# Reading a nanobody interface on a bacterial endonuclease

A lysine on a strand of the target brings a positive charge to a site otherwise rich in aromatic and aliphatic side chains. The target is an endonuclease from candidate phyla bacteria, possibly a single domain of it, and the binder is a nanobody (VHH).

Target sequence: MYYVYVIKSVGEDWYYVGLTNNVNKRLHQHNLAQSTSTKAHSPFKLIYSKSFTDRMSARDYEKFLKIHSNKEKLIKSLQIAEVAKW

Starting nanobody: EVQLLESGGGLVQPGGSLRLSCAASGRGSIFIIQAWFRQAPGKERELVSEIDVLDFIRYADSVKGRFTISRDNSKNTLYLQMNSLKPEDTAVYYCNASPWRSGQEYKYWGQGTLVTVSS

Backbone model:
């Protein structure tokens, strides 16, 4: 099982998209500043994940989500949904 | 709260078509993911199709080319067009919607609509 995930820096308006087979382990690595690409922005919280049965489908979605307009639209939709639950 | 109401199920012959609808009502009907699931007798519930807020669509391999998911946001309604129906498609079909997503967020489910494909 493969996952495309989005994490948000707790202290900043900064977001990261990644691919992993274990979201909990990967989030822990980010929060221990063990990832060069994200260590400057730790700690993080998980705000989105999507599961895939094969790696190529997950990789295709990761590429799709890393396109700036798609990433921004997802982030805005998640923020609106969070507010609407109140 | 959000309420989901499925309709359009019924008895149809193999090769026939049905269109399922799922009307959403209630406060804050903003969905990150909307989906159709089905459960056949004696089997686990399985994903049939989903569409996310970015219009990214997935289908189960068993329905690709025969089923089409769509939605009309002005009517808060999710659709599943089912063509070339087979006896193996017989199941209760459930609408599902998620207003936000994290690993353990609540999802809304409809009551289900029965689809029977029989000669």
């Amino acid at each position: 099982m493969y996952y495309v995930y989005v994490i948000k820096s707790v202290g900043e308006d900064w977001y990261y998209v990644g691919l992993t087979n274990n979201v909990n382990k990967r989030l822990h690595q980010h929060n221990l500043a063990q990832s060069t690409s994200t260590k400057a922005h730790s700690p993080f919280k998980l705000i989105y994940s999507k599961s895939f049965t094969d790696r190529m489908s997950a990789r295709d979605y990761e590429k799709f989500l890393k396109i700036h307009s798609n990433k921004e639209k997802l982030i805005k939709s998640l923020q609106i949904a969070e507010v609407a639950k109140w | 709260e959000v309420q989901l109401l499925e309709s359009g199920g019924g008895l149809v012959q193999p090769g026939g078509s049905l269109r399922l609808s799922c009307a959403a009502s209630g406060r804050g009907s903003i969905f990150i993911i909307q989906a159709w699931f089905r459960q056949a007798p004696g089997k686990e519930r399985e994903l049939v199709s989903e569409i996310d807020v970015l219009d990214f669509i997935r289908y189960a391999d068993s329905v690709k080319g025969r089923f089409t998911i769509s939605r009309d946001n002005s009517k808060n309604t999710l659709y599943l067009q089912m063509n070339s129906l087979k006896p193996e498609d017989t199941a209760v079909y459930y609408c599902n919607a998620s207003p936000w997503r994290s690993g353990q967020e609540y999802k809304y489910w409809g009551q289900g609509t029965l689809v029977t494909v029989s000669s």

Every structure here is a prediction, and every binding outcome is inferred from those structures without any measurement. Residues are numbered sequentially along each chain, not by an antibody scheme. Each design is made from, and compared with, the best one so far, called the parent. Mutations are always in the binder.

## Design 1

Where does Ile32→Leu land relative to the parent in the predictions?

Result: Below it. In CDR1, Ile32 nestles against the target's Tyr48, Ser77, Leu78 and Ala81, between strand and helix. The variant cannot be placed with confidence. Leucine has the same volume but branches farther out, so shape may matter here. Ile32 stays.

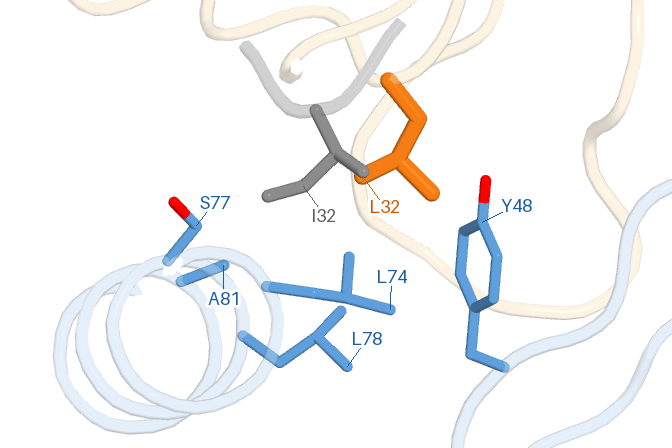
Ile32→Leu near the target's Tyr48, Ser77 and Leu78, with the old side chain gray, the new one orange and target residues blue. Dashes in these pictures mark polar contacts in a single prediction; only those that persist from model to model count as bonds in the text.

## Design 2

Would Phe56→Glu tighten or loosen the predicted grip on the target?

Result: Loosen it. Phe56, in CDR2, rests against the target's helical Tyr61 and Phe64. No reliable pose emerges with glutamate, which is probably a poor partner for these rings because it is charged and costly to bury. The parent stands.

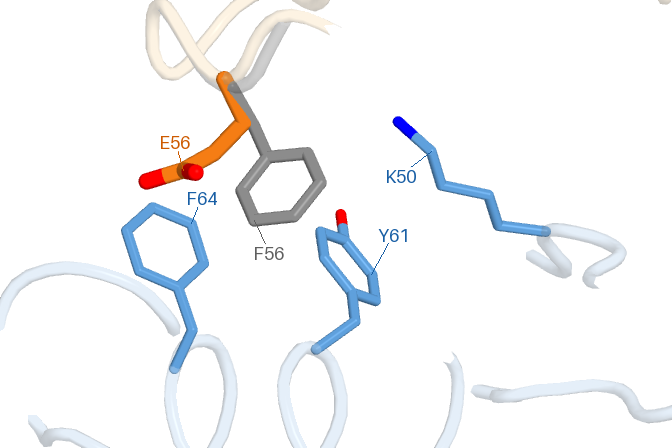
Phe56→Glu laid onto the parent's pose, beside the target's Lys50, Tyr61 and Phe64.

## Design 3

Would leaving Ile32→Thr off the panel mean missing a better binder?

Result: No, it is predicted to bind about the same. The smaller, polar threonine keeps only the target's Tyr48, and the nanobody shifts. Binder Val53 leaves target Ser77, and binder Arg58 loses its hydrogen bond to the backbone of target Ser51. Meanwhile the binder's Ile30, Asp52 and Trp100 gain packing against the target's Ala81, Tyr61 and Tyr48, respectively, which may offset the losses. The mutation is not kept.

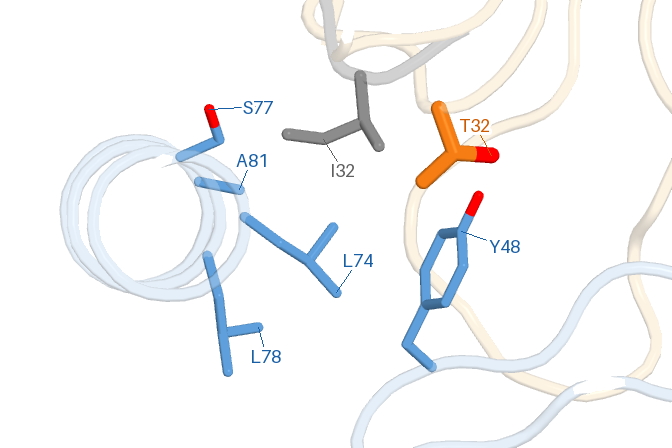
Ile32→Thr among the target's Tyr48, Ser77, Leu78 and Ala81.

## Design 4

Is predicted binding better after Arg58→His, or not?

Result: Not. It is worse. Although Arg58 in CDR2 sits near the like charge of the target's Lys50, it hydrogen-bonds to the target backbone at Ser51 and leans on target Phe52. The variant's placement is uncertain; the shorter histidine may be unable to reach those partners. Arginine remains.

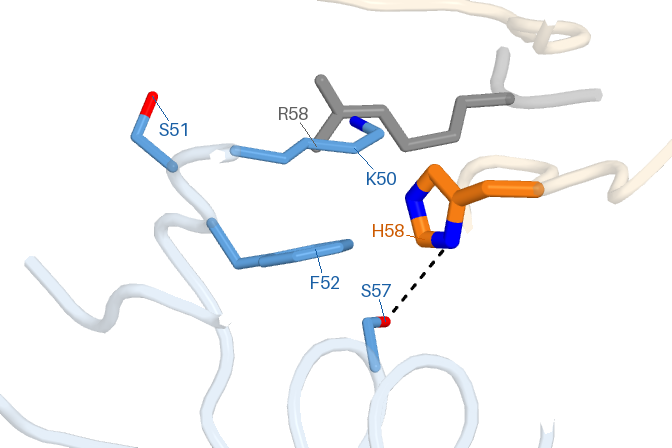
Arg58→His next to the target's Lys50, Ser51 and Phe52.

## Design 5

Does Asp52→Ile help or hurt predicted binding?

Result: Neither. Asp52, in CDR2, forms a salt bridge with the target's Lys50 and a hydrogen bond with its Tyr61. Isoleucine instead makes nonpolar contact with both, and with target Phe52. The pose shifts: binder Ile32 loses the target's Ser77 and Ala81, while binder Ile33 reaches target Lys50, among other changes. Packing appears to compensate for the lost polar bonds, but the parent is retained.

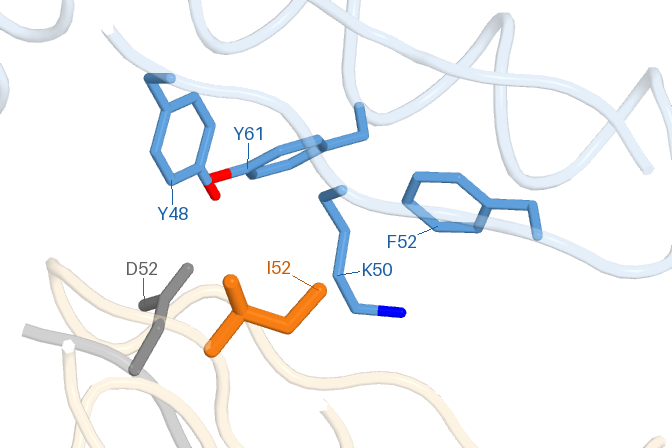
Asp52→Ile with the target's Tyr48, Lys50, Phe52 and Tyr61.

## Design 6

Where is Ile33→Pro predicted to land relative to the parent?

Result: On par. Ile33 in CDR1 only grazes the target's Tyr48, and proline has no consistent partner, so there seems little to lose directly. In the shifted pose, binder Ile30 gains target Ala84, while the binder's Ile32 and Val53 give up some helix contact. Proline is not adopted.

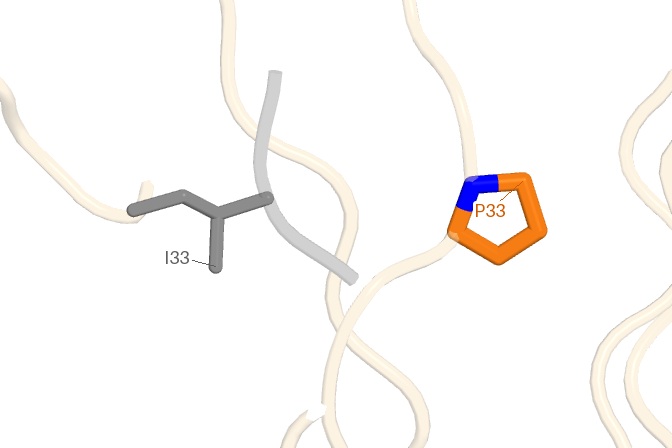
Ile33→Pro with the parent laid onto the new pose, where no target residue is near enough to draw.

## Design 7

Would Ile32→Leu, Phe56→His and Arg58→Gly together tighten or loosen the modelled grip?

Result: Loosen it. No dependable pose is found. The mutations disturb the binder's packing by target Tyr48, its aromatic contact with target Tyr61 and Phe64, and the side chain that reaches target Ser51. Leu32 alone already lowers the prediction, so the effects of the other two are unknown. None is kept.

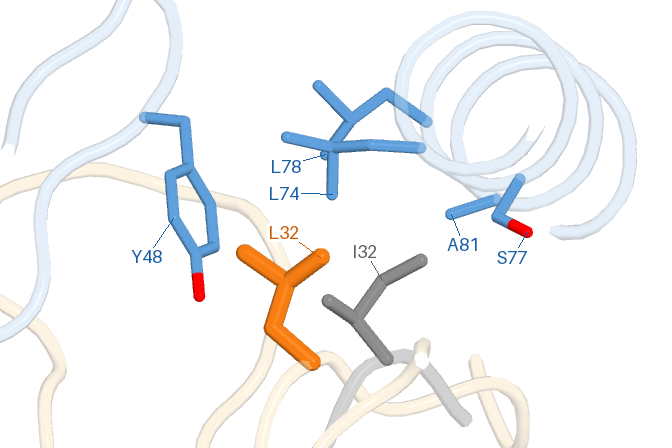
Ile32→Leu among the target's Tyr48, Leu74, Ser77, Leu78 and Ala81.

## Design 8

Would skipping the combination of Arg27→Ile, Ile30→Val and Asp52→Glu mean missing a better binder?

Result: No, predicted binding declines. In the parent, CDR1's Arg27 and Ile30 touch the target's Trp86 and Ile80, respectively, and Asp52 pairs with target Lys50. Valine shortens one side chain and glutamate extends the reach of a charge, but without a trustworthy pose no single mutation can be blamed. The parent is unchanged.

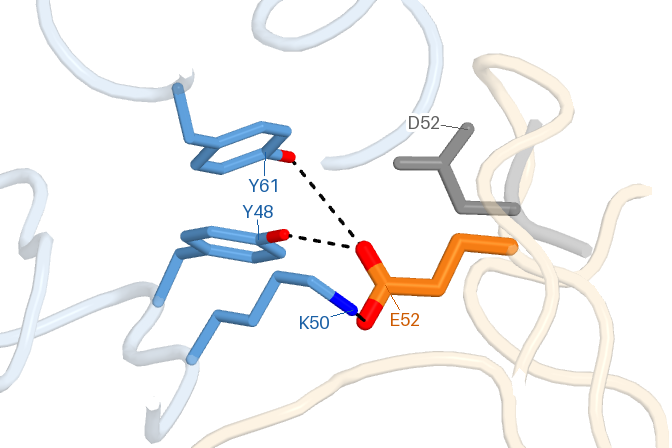
Asp52→Glu near the target's Tyr48, Lys50 and Tyr61.

## Design 9

Is binding expected to be better after Arg101→Leu, or not?

Result: Better, yes. Arg101, in CDR3, lies along the target's Tyr48 and Ser49 without forming a salt bridge. Leucine keeps just the Tyr48 contact, so added contacts do not explain the gain. Perhaps a compact, neutral side chain is easier to bury beside that ring on a lysine-bearing surface. This design becomes the parent.

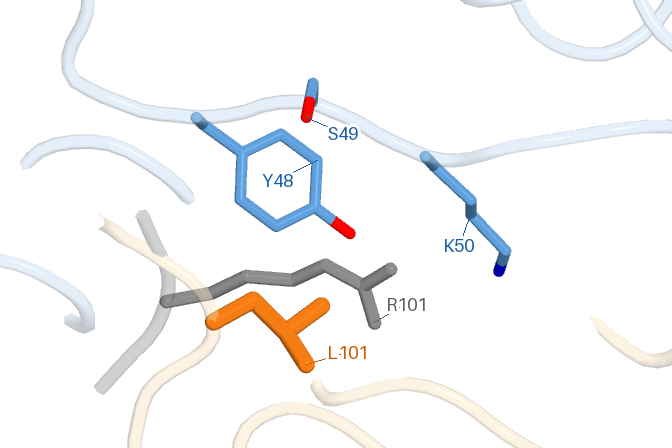
Arg101→Leu beside the target's Tyr48, Ser49 and Lys50.

## Design 10

Does Ile32→Val help or hurt in the model?

Result: It hurts, by a wide margin. Ile32 now touches the target's Tyr48, Ser77 and Leu78, and the valine variant has no convincing pose. Losing a methyl group could loosen that fit, yet the similarly sized threonine is tolerated in the earlier parent, so size alone is no explanation. Ile32 stays.

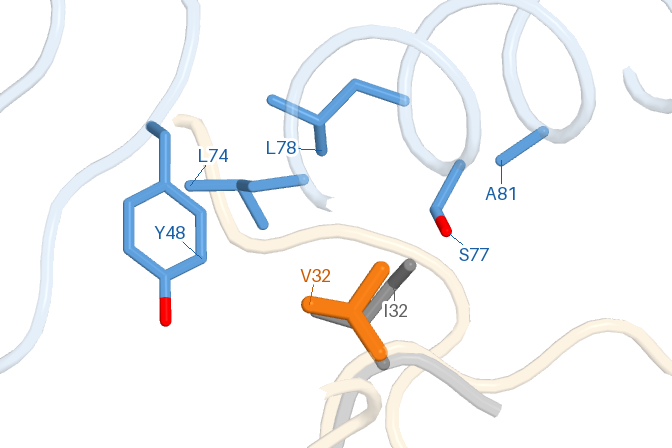
Ile32→Val facing the target's Tyr48, Ser77 and Leu78.

## Design 11

Where does Glu50→Ile fall relative to the parent in predicted binding?

Result: Far below it. The binder's Glu50, in CDR2, makes a salt bridge with the target's Lys50. Isoleucine cannot, and the complex is no longer modelled with confidence. Since the same substitution is tolerated at binder Asp52, Glu50 looks like the more important of the lysine's acidic partners. It is retained.

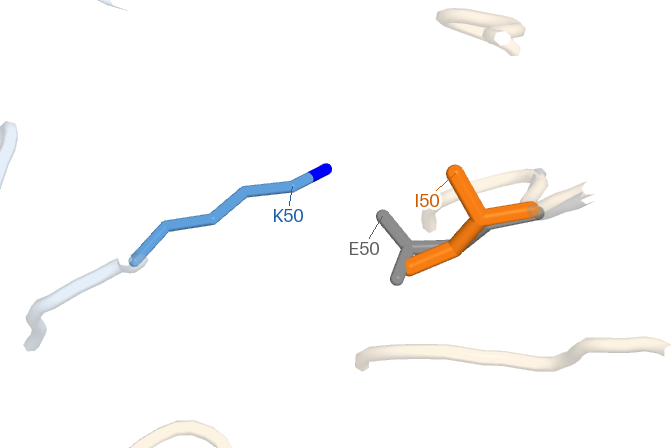
Glu50→Ile laid onto the parent's pose, by the target's Lys50.

## Design 12

Would Ile30→Leu, Ile32→Phe and Phe56→Val tighten or loosen the predicted grip?

Result: Loosen it greatly. Ile30 normally meets the target's Ile80 and Ala81, with Ile32 close by against Ser77 and Leu78. A ring at binder position 32 may crowd this helix, while valine at 56 removes the ring facing target Tyr61 and Phe64. The pose is unresolved and the effects cannot be separated. All are discarded.

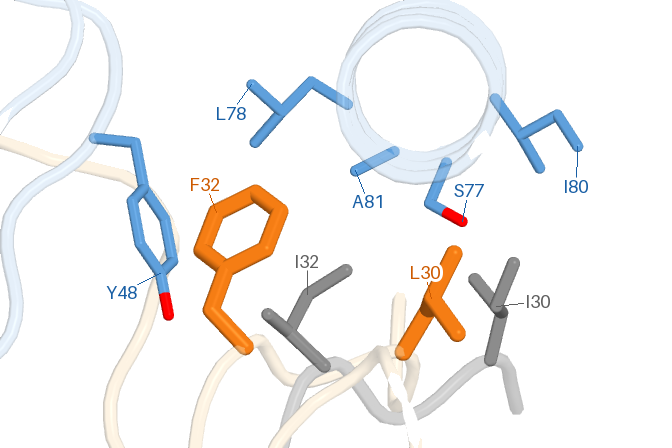
Ile32→Phe and Ile30→Leu near the target's Tyr48, Leu78, Ile80 and Ala81.

## Design 13

Would passing over Leu54→Asn, Phe56→Val and Ser102→Lys, made together, mean missing a better binder?

Result: No, predicted binding falls steeply. Leu54 in CDR2 tucks among the target's Phe64, Asn70, Lys73 and Leu74, whereas Ser102 in CDR3 has no lasting contact. Making Leu54 polar while shrinking Phe56 plausibly strips the nonpolar cover from target Phe64. That is only an inference, with three mutations and no reliable pose. The parent stands.

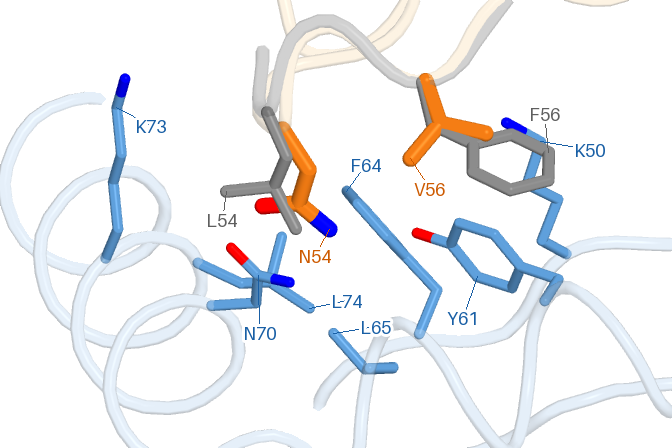
Leu54→Asn and Phe56→Val laid onto the parent's pose, with the target's Tyr61, Phe64, Lys73 and Leu74.

## Design 14

Is modelled binding better after Phe56→Tyr, or not?

Result: Better, and by a lot. Tyrosine lies against the target's Tyr61 and Phe64, just as phenylalanine does. Its hydroxyl may suit the exposed edge of this aromatic patch, but no new hydrogen bond appears, and the contacts leave the size of the gain unexplained. Tyr56 joins Leu101 in the new parent.

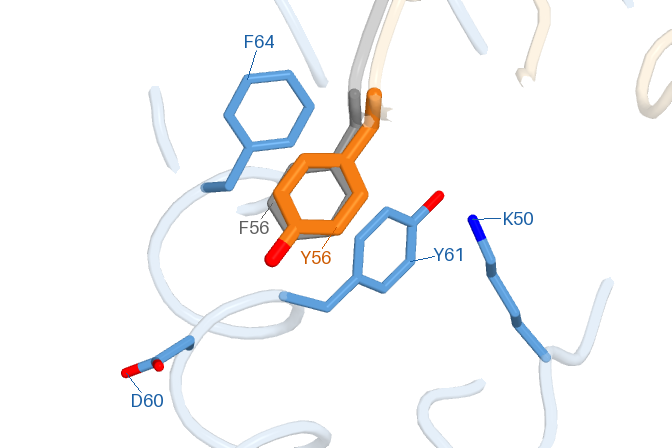
Phe56→Tyr near the target's Lys50, Asp60, Tyr61 and Phe64.

## Design 15

Does combining Ile30→Phe, Tyr56→Ala and Leu101→His help or hurt predicted binding?

Result: It hurts badly. The variant cannot be positioned reliably. Phenylalanine adds bulk by the target's Ile80 and Ala81, alanine removes the ring beside its Tyr61 and Phe64, and histidine adds polarity where Leu101 now touches its Ala81 and Lys85. The lost ring is a reasonable suspect, though unproven. None carries forward.

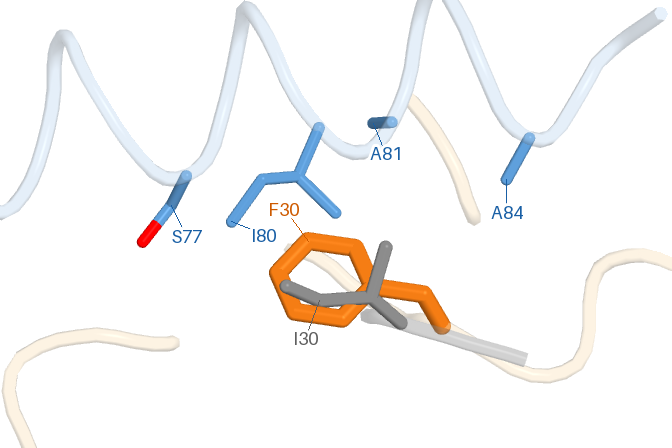
Ile30→Phe along the target's Ser77, Ile80, Ala81 and Ala84.

## Design 16

Where do Gly28→Pro, Ile32→Met and Pro99→Ile together land relative to the parent in the predictions?

Result: Above it. The flexible, unbranched Met32 keeps the target's Tyr48, Ser77 and Leu78 and also reaches Leu74. Pro28 in CDR1 and Ile99 in CDR3 make no steady contact, replacing residues that only brush the target, but could alter loop shape. Binder Ile33 gains target Lys50 and binder Trp100 gains target Leu46, while binder Val53 leaves target Ser77. The credit belongs to the set, and all three pass into the new parent.

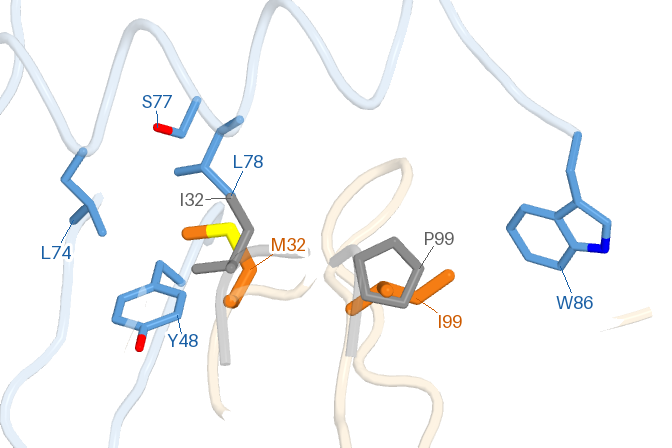
Ile32→Met and Pro99→Ile with the target's Tyr48, Leu74, Ser77, Leu78 and Trp86.

## Design 17

Would Pro28→Tyr, Asp52→Glu and Gly103→Asp tighten or loosen the computed grip?

Result: Loosen it sharply. Tyr28 finds no steady partner. Glu52 hydrogen-bonds to the target's Tyr48 and Tyr61 but loses the salt bridge to Lys50. In CDR3, Asp103 replaces a glycine that hardly meets the target; it gains a salt bridge with target Lys45 but approaches the like-charged Glu82. That repulsion may contribute, as may the altered bonding at position 52, but neither is isolated. The parent is kept.

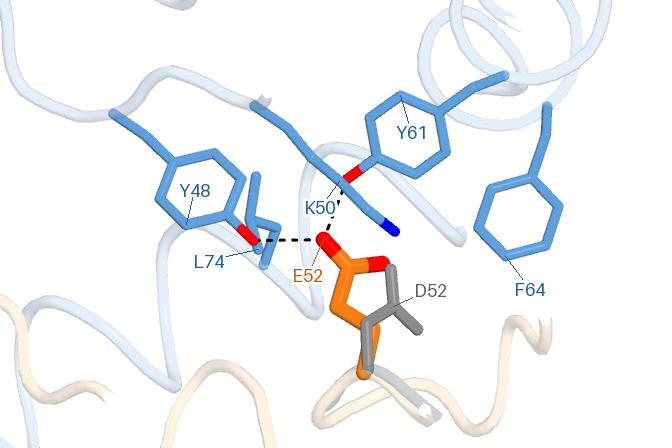
Asp52→Glu among the target's Tyr48, Lys50 and Tyr61.

## The best design and what this target wants

Design 16 is the best overall, with a confidently modelled interface and predicted binding far better than the start. It carries Gly28→Pro, Ile32→Met, Phe56→Tyr, Pro99→Ile and Arg101→Leu.

Final nanobody: EVQLLESGGGLVQPGGSLRLSCAASGRPSIFMIQAWFRQAPGKERELVSEIDVLDYIRYADSVKGRFTISRDNSKNTLYLQMNSLKPEDTAVYYCNASIWLSGQEYKYWGQGTLVTVSS

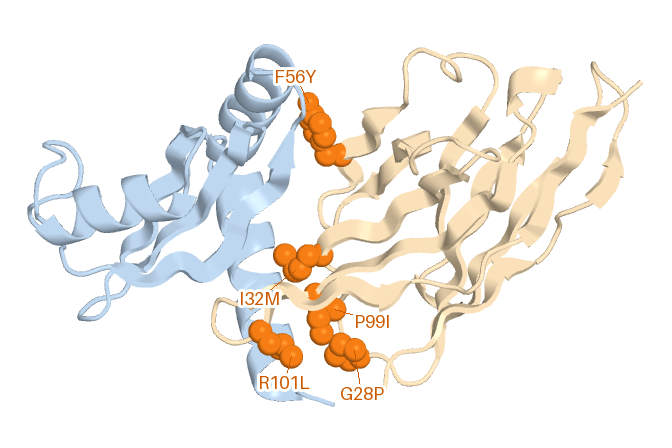
The final complex, with the target pale blue, the binder pale orange and side chains that differ from the start as orange spheres.

In CDR2, the predictions favor an aromatic side chain at binder position 56, preferably tyrosine, against the target's Tyr61 and Phe64. They also favor Glu50 paired with target Lys50, and Arg58 reaching the target's Ser51 and Phe52. Binder position 52 accepts aspartate or isoleucine. Leu54 covers the target's Phe64 and Leu74, though it is never tested alone.

In CDR1, position 32 bridges the target's Tyr48 and the helix bearing Leu78, with Ile30 alongside on target Ile80. Methionine at 32 belongs to the best combination, and isoleucine and threonine are comparable in the starting background. In CDR3, the predictions prefer leucine to arginine at 101; in the final model, Trp100 lies along the target strand from Leu46 to Ser49 and Ser102 hydrogen-bonds to target Glu82.

The predictions argue against leucine or valine at binder position 32, isoleucine at 50, glutamate at 56 and histidine at 58. Small side chains at 56 and glutamate at 52 also call for caution, although they appear only within combinations predicted to bind worse.